How do you grip a protein surface that is mostly charged and polar? The site on this target, a DUF1643 domain-containing protein from Pseudomonadota, mixes acidic side chains and amides with a few hydrophobic ones. A binder has to cover the greasy spots while giving the polar groups beside them partners as good as the water they lose.

The target sequence is: MDYNIEIYETDEYNQCRFALGNIALENITNSTLFVFGINPSTADDQKPDHTIKKVIGFAEHNSYSSFVMFNVYPLRETYPYKLPPEMNDDIFNQNLNVIKEILSDINNPHILLAYGKLINSRNYLRPCLNQIYREIQNLNQDIKWLRIGPMLVCGHPRHPLYAPYRYKLEEIDMDRYLSNDTNN

The starting design, a helical minibinder of 66 residues, is: SAEELAELQAQYDALRKEMKQYVAATGDAEIKEVYQRIRVKMYRGEYDPAVLAELRAEFDRLKAEQ

Predicted complex (target, then binder):
Amino acid sequence: MDYNIEIYETDEYNQCRFALGNIALENITNSTLFVFGINPSTADDQKPDHTIKKVIGFAEHNSYSSFVMFNVYPLRETYPYKLPPEMNDDIFNQNLNVIKEILSDINNPHILLAYGKLINSRNYLRPCLNQIYREIQNLNQDIKWLRIGPMLVCGHPRHPLYAPYRYKLEEIDMDRYLSNDTNN
Amino acid sequence: SAEELAELQAQYDALRKEMKQYVAATGDAEIKEVYQRIRVKMYRGEYDPAVLAELRAEFDRLKAEQ
Repeated sequence: MDYNIEIYETDEYNQCRFALGNIALENITNSTLFVFGINPSTADDQKPDHTIKKVIGFAEHNSYSSFVMFNVYPLRETYPYKLPPEMNDDIFNQNLNVIKEILSDINNPHILLAYGKLINSRNYLRPCLNQIYREIQNLNQDIKWLRIGPMLVCGHPRHPLYAPYRYKLEEIDMDRYLSNDTNN
Repeated sequence: SAEELAELQAQYDALRKEMKQYVAATGDAEIKEVYQRIRVKMYRGEYDPAVLAELRAEFDRLKAEQ
């Protein structure tokens, strides 16, 4: 699939990226893969980064025609361990509002969780994910939550960067995943 | 009030859906720009009756030019 970006949602100074997709909102179909990373790095509407290239590769290998990339937290930072130690509620609420708006008209979205162990980079990221999950569940009833191959040993879904394309996208039991007390 | 805000939010959402449908049917670039403007207002949580009226008027004007 081509890198013709039609969804590119940022804040005013491009310190946050809320959404990145190669399909216009009005053209989203059942062949669109929605993806959650942990936070945005450098990809913009002109150039993908390595993570986005892998997302496109997994989408293609699993018969999706387009993608829309979201993140658990919207602040651009190449190294998630450098994210601020405290959450910024305003930018998180904007992130949540963009996610909800894009998904509000979508029947049966397919959503890939692709953040790996990076969810442990800050203690607010797990609560952010939980809130995003609850809000999306309120919008739709037939969501397919996906992972790349087996869950990691730490119990989180795999990040795409070093995952081989022979791994299939497989469904997650989200209630079991989110109720797990192993948070290391 | 919370009731007034919820009604205003619903009115924004209804207008947004009308614009989305029109853009999907026509591909009109000027209407797509107005559609982007209402989306930005909504995800930033910026709900104002005067702004809604302006967006409605601009949408209706652009449709009439088609």

Every structure and outcome here comes from a prediction model's reading of the interface, and none was measured in a lab.

At the start, the binder's first helix offers R16 and K20 to the target's E101 and D105. Its second helix lays Q36, R39 and Y43 across the target's E9, E101 and nearby hydrophobic residues. Mutations are always in the binder, and each mutant is built on the best design so far and compared with it.

The first mutant is K32R, in the second helix, where the lysine forms salt bridges with the target's E6 and E26. It scores below the starting design. The model cannot place it on the target with confidence, so there are no new contacts to read. Arginine keeps the positive charge, which leaves the loss without an obvious explanation.

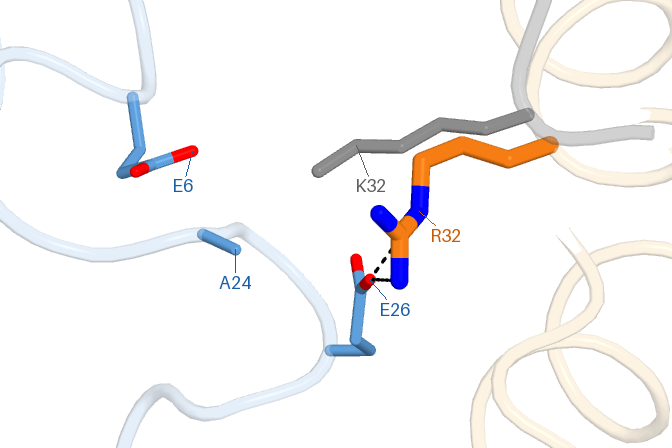
K32R near the target's E6, A24 and E26, with the old side chain in gray, the new one in orange and target residues in blue. Each close-up shows one of several predicted models, with close polar atoms joined by dashes; the description keeps to bonds found in a majority of the models.

V23N/Q36R/M42K touches both helices. V23 rests against the target's E26, Q36 hydrogen bonds to its E9, and M42 grazes its N97. This mutant is predicted to bind worse, and its position on the target is uncertain. Extra positive charge might seem a natural fit for an acidic site, but it is not enough here, and the three effects cannot be separated.

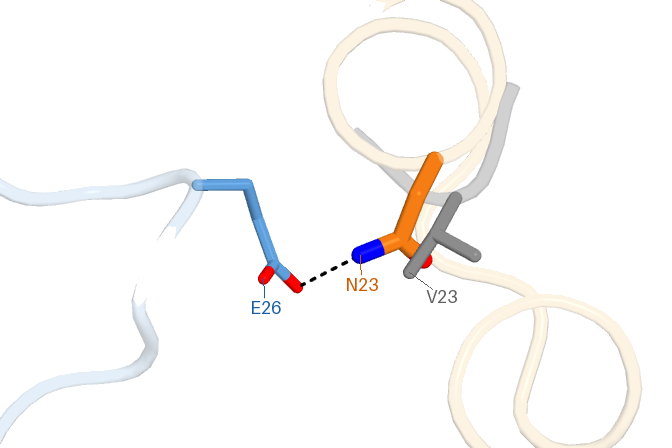
V23N beside the target's E26.

Next comes V23N/R39D/Y43W. Besides V23, it replaces R39, which forms salt bridges with the target's E9 and E101 and lies against its L25, and Y43, which hydrogen bonds to the target's E9, covers its F18, N97 and V98, and makes a backbone hydrogen bond with N97. The combination is predicted to destabilize the complex, and no reliable arrangement emerges. An aspartate between two glutamates should be repelled, making R39D a plausible suspect, though it is not tested alone.

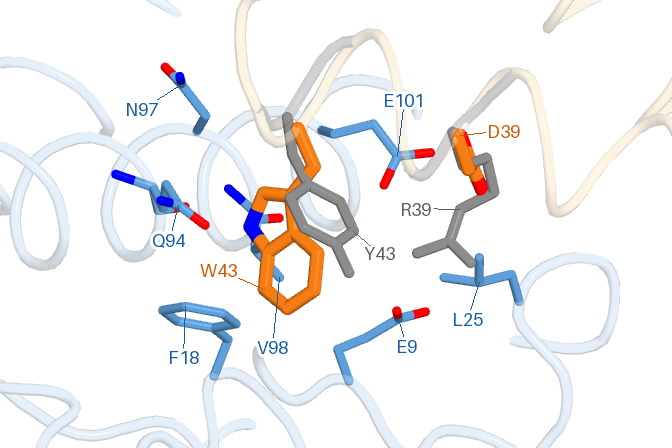
Y43W and R39D, laid onto the earlier pose, among the target's E9, F18, L25, N97, V98 and E101.

M42E changes only the methionine that brushes the target's N97. It scores below the starting design, with no dependable docking. So slight a contact hardly explains the result, although another negative charge may be unwelcome near an acidic surface.

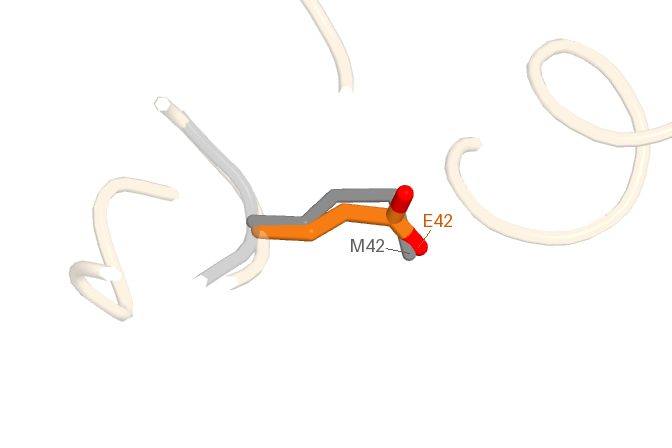
M42E, laid onto the earlier pose, with no target residue close enough to draw.

In V23I/A24P/R39P, the first two positions lean on the target's E26, while the third holds the salt bridges to its E9 and E101. Predicted binding is worse, and the placement is again unreliable. Proline lacks the backbone NH that a helix needs, so both helices may be distorted, on top of losing the arginine's charge.

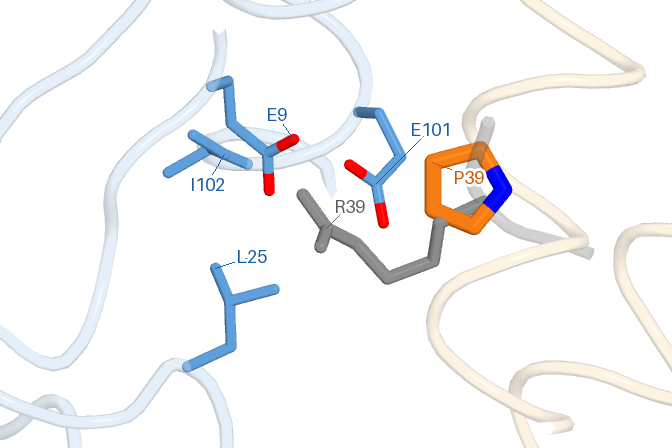
R39P, laid onto the earlier pose, near the target's E9, L25, E101 and I102.

G45N alters the loop after the second helix, where the glycine has no lasting contact with the target. The mutant scores far above the starting design and becomes the best design so far. The asparagine makes no lasting contact either, so contacts do not explain the gain. Asparagine can adopt some of the turn conformations that suit glycine while being less flexible, and it may steady the end of the helix.

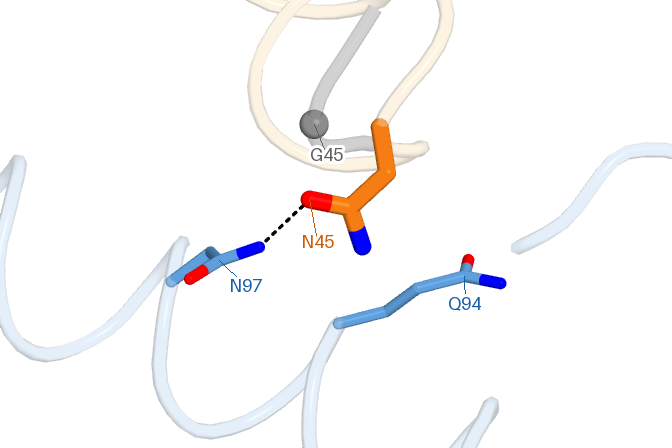
G45N with the target's Q94 and N97.

With N45 in place, K20S/Q36A/R39E replaces three polar anchors: K20's salt bridge to the target's D105, Q36's hydrogen bond to its E9, and R39's bridges to its E9 and E101. It is predicted to bind far worse, and the model finds no convincing way to dock it. Stripping partners from these acids while adding a glutamate among them probably spoils the charge match.

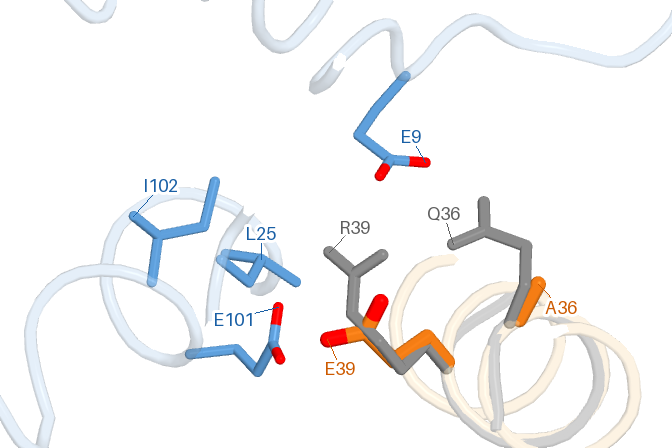
R39E and Q36A, laid onto the earlier pose, near the target's E9, L25 and E101.

A24R swaps a small first-helix residue, now only just reaching the target's E26, for a long, positive one. This scores far below the best design so far. The arginine settles against the target's L25 and the binder shifts. K20 picks up contacts with the target's L25, S104 and E101 backbone, but V23 leaves the target's E26, and Y35 and R39 lose their hold on its L25. The bulkier side chain seems to displace the existing fit.

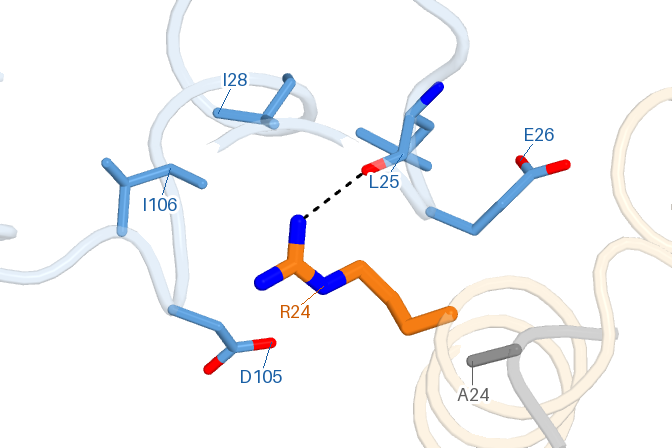
A24R near the target's L25, E26 and D105.

R39Q/Y43F/N45T removes the charge that pairs with the target's E9 and E101, the tyrosine hydroxyl available to its E9, and the loop asparagine, which has no steady target partner. The mutant is predicted to destabilize the complex severely and cannot be placed reliably. The swaps look mild, but weaker polar pairing or an altered loop could each contribute.

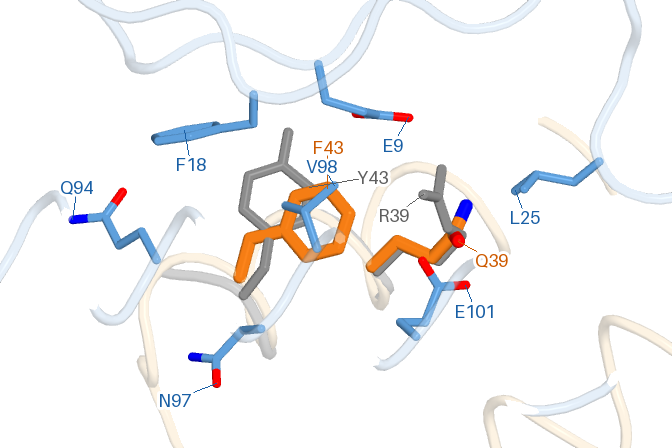
Y43F and R39Q, laid onto the earlier pose, with the target's E9, F18, N97, V98 and E101.

At the end of the second helix, R44Q replaces an arginine that hydrogen bonds to the backbone of the target's T10 and lies along its E12. Predicted binding is far worse, with no trustworthy pose. Glutamine can still hydrogen bond, so the arginine's reach or its charge is probably what matters at this acidic edge.

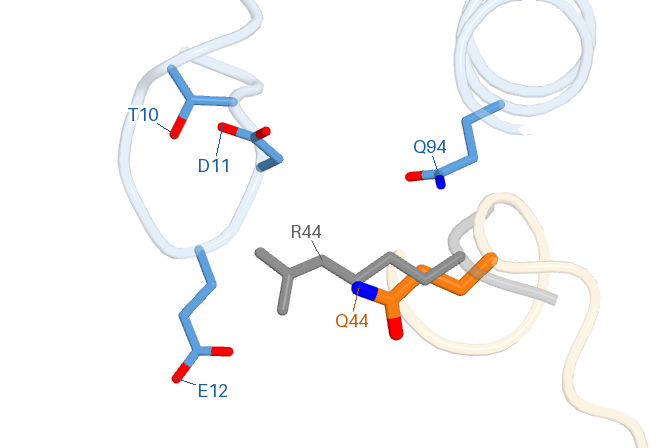
R44Q near the target's T10, D11, E12 and Q94.

Y43W now appears alone, replacing the tyrosine that hydrogen bonds to the target's E9 and sits over its F18, N97 and V98. It is predicted to stabilize the complex, and it is carried forward. The tryptophan lies against the target's E9, N97 and V98, keeps the backbone hydrogen bond with N97, and forms a hydrogen bond to E101. R44 also gains contact with the target's Q94. A broad ring with its own NH donor seems to suit this half-greasy, half-acidic spot, enough to offset V23 and K32 losing the target's E26 and Y35 slipping from its L25. The earlier triple mutant evidently hid a useful mutation.

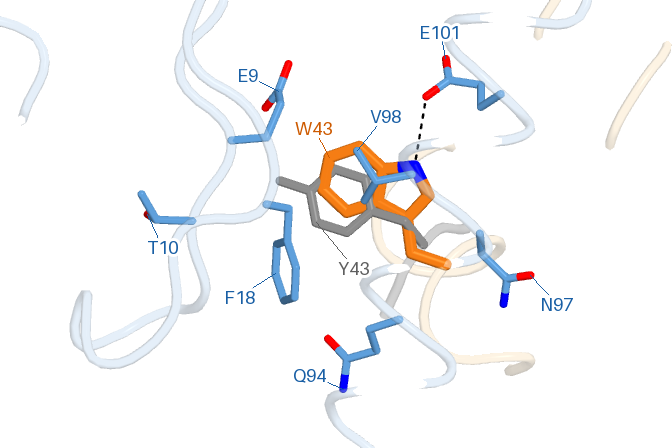
Y43W among the target's E9, F18, N97, V98 and E101.

K20I puts a hydrophobic side chain in place of the first-helix lysine paired with the target's D105. It scores far below the best design so far. The isoleucine touches the target's E26 instead, and in this setting that contact apparently cannot make up for the salt bridge.

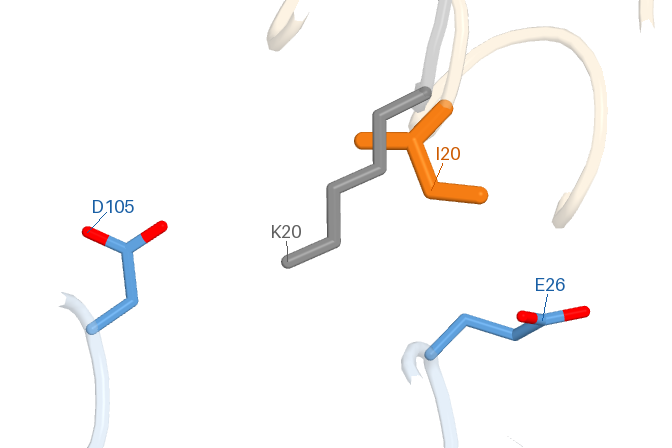
K20I with the target's E26 and D105.

K20I/K32R/Y35F repeats that mutation with two in the second helix, where K32 now has no steady partner and Y35 only skims the target's L25 and E101. Together they are predicted to bind better, and all three join the best design so far. I20 again touches the target's E26, R32 forms a salt bridge with it, and F35 rests on its L25. These contacts may refasten the side of the interface that loosened with Y43W. K20I and K32R each lost ground alone, the latter in an earlier background, and Y35F is never isolated, so the credit belongs to the combination.

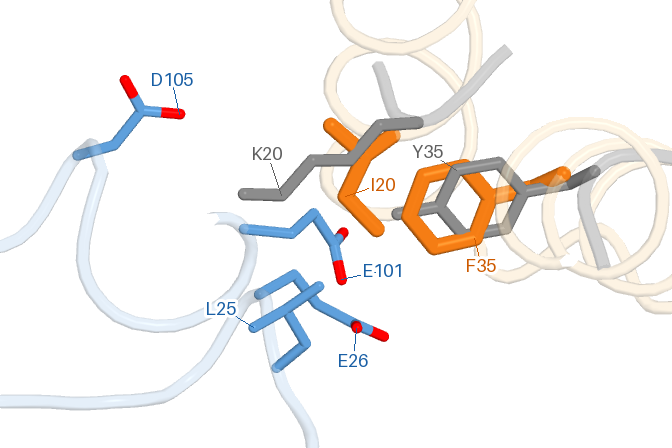
K20I and Y35F near the target's L25, E26, E101 and D105.

K41H changes a second-helix lysine with no persistent target contact. The mutant scores below the best design so far. Histidine finds no partner either, and I20 even gains contact with the target's L25, so the contacts leave the drop unexplained. Lower positive charge or a less stable helix might be responsible.

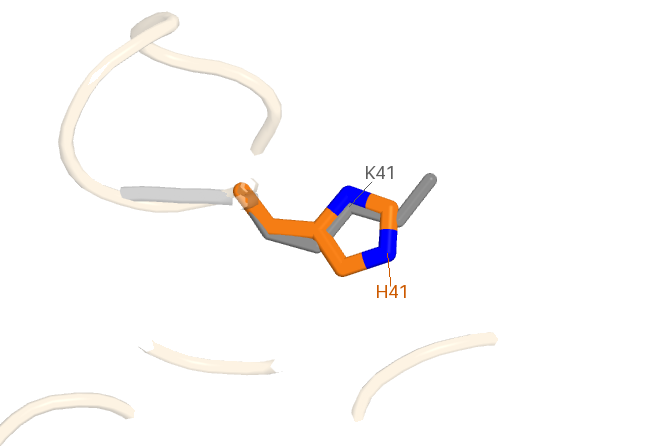
K41H, with no target residue near enough to be drawn.

I20L/F35Y/R44F alters the residues resting on the target's E26, L25 and Q94, respectively. It is predicted to bind far worse, and its docking is uncertain. Losing R44 is a reasonable suspect given R44Q, but the reshaped side chain at 20 and the restored hydroxyl at 35 could share the blame.

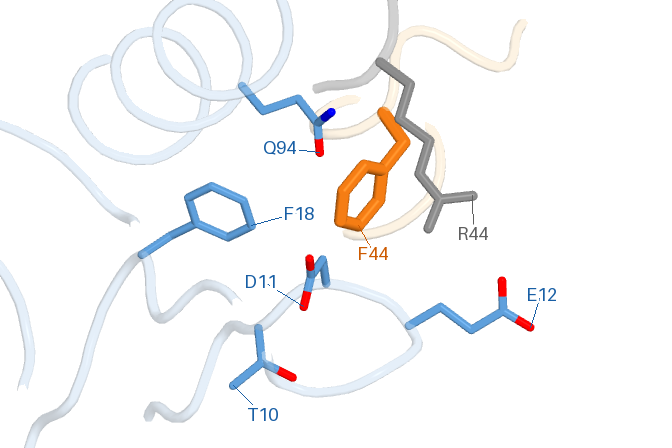
R44F near the target's T10, E12, F18 and Q94.

W43R replaces the ring that covers the target's E9, N97 and V98 and hydrogen bonds to its E101. This is predicted to destabilize the complex. The arginine keeps the backbone bond with the target's N97, contacts its F18, Q94 and V98, and hydrogen bonds to Q94. The first helix gains contacts with the target's L25, E26 and D105, but Q36 lets go of the target's E9 and R44 of its Q94. Despite its charge, R43 pairs with neither E9 nor E101, which suggests that tryptophan's shape serves this spot better.

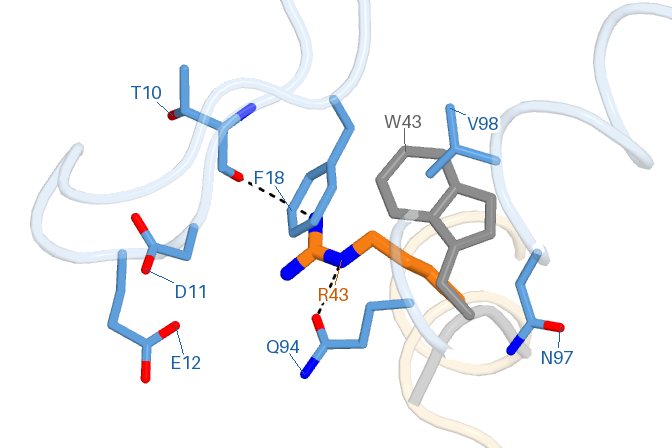
W43R with the target's F18, Q94, N97 and V98.

V23E changes a first-helix valine that now makes only a glancing contact with the target's E26. It scores far below the best design so far and has no reliable placement. Repulsion between neighboring glutamates is a likely cause.

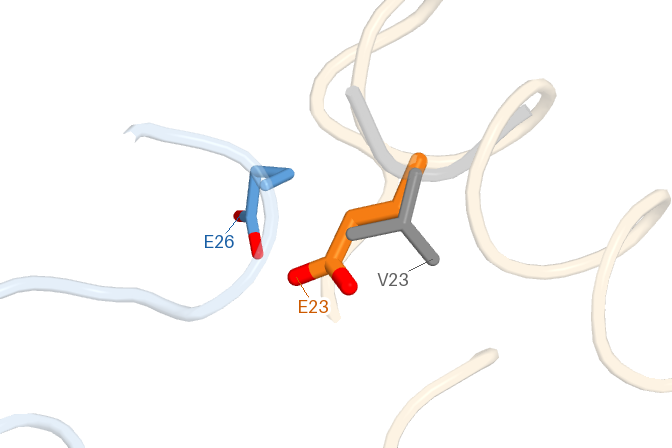
V23E, laid onto the earlier pose, beside the target's E26.

The best design overall carries K20I/K32R/Y35F/Y43W/G45N. It scores far above the starting design, and its interface is predicted with confidence.

Its sequence is: SAEELAELQAQYDALRKEMIQYVAATGDAEIREVFQRIRVKMWRNEYDPAVLAELRAEFDRLKAEQ

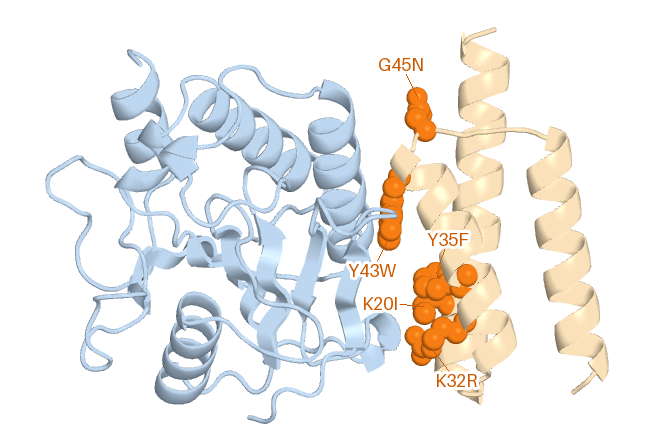
The final complex, with the target in pale blue, the binder in pale orange and the side chains that differ from the start as orange spheres.

For this target, the predictions favor a binder that frames a few hydrophobic contacts with positive charge. At the center, R39 bridges the target's E9 and E101, supported by Q36 on E9 and R16 on E101, though none of these three was changed alone. Position 43 does best with tryptophan, which covers the target's N97 and V98 and donates a hydrogen bond to its E101. Next to it, the predictions favor arginine at 44 and asparagine in the loop at 45, and they prefer lysine to histidine at 41. On the other flank, I20, R32 and F35 are favored as a set around the target's L25 and E26, with a small residue at 24.

The predictions argue against acidic side chains at 23 and 42 and probably at 39, and against arginine at 24 or 43, where charge does not make up for fit. Helix prolines and replacements of R39 appear only in combinations that scored lower, and are best treated with caution.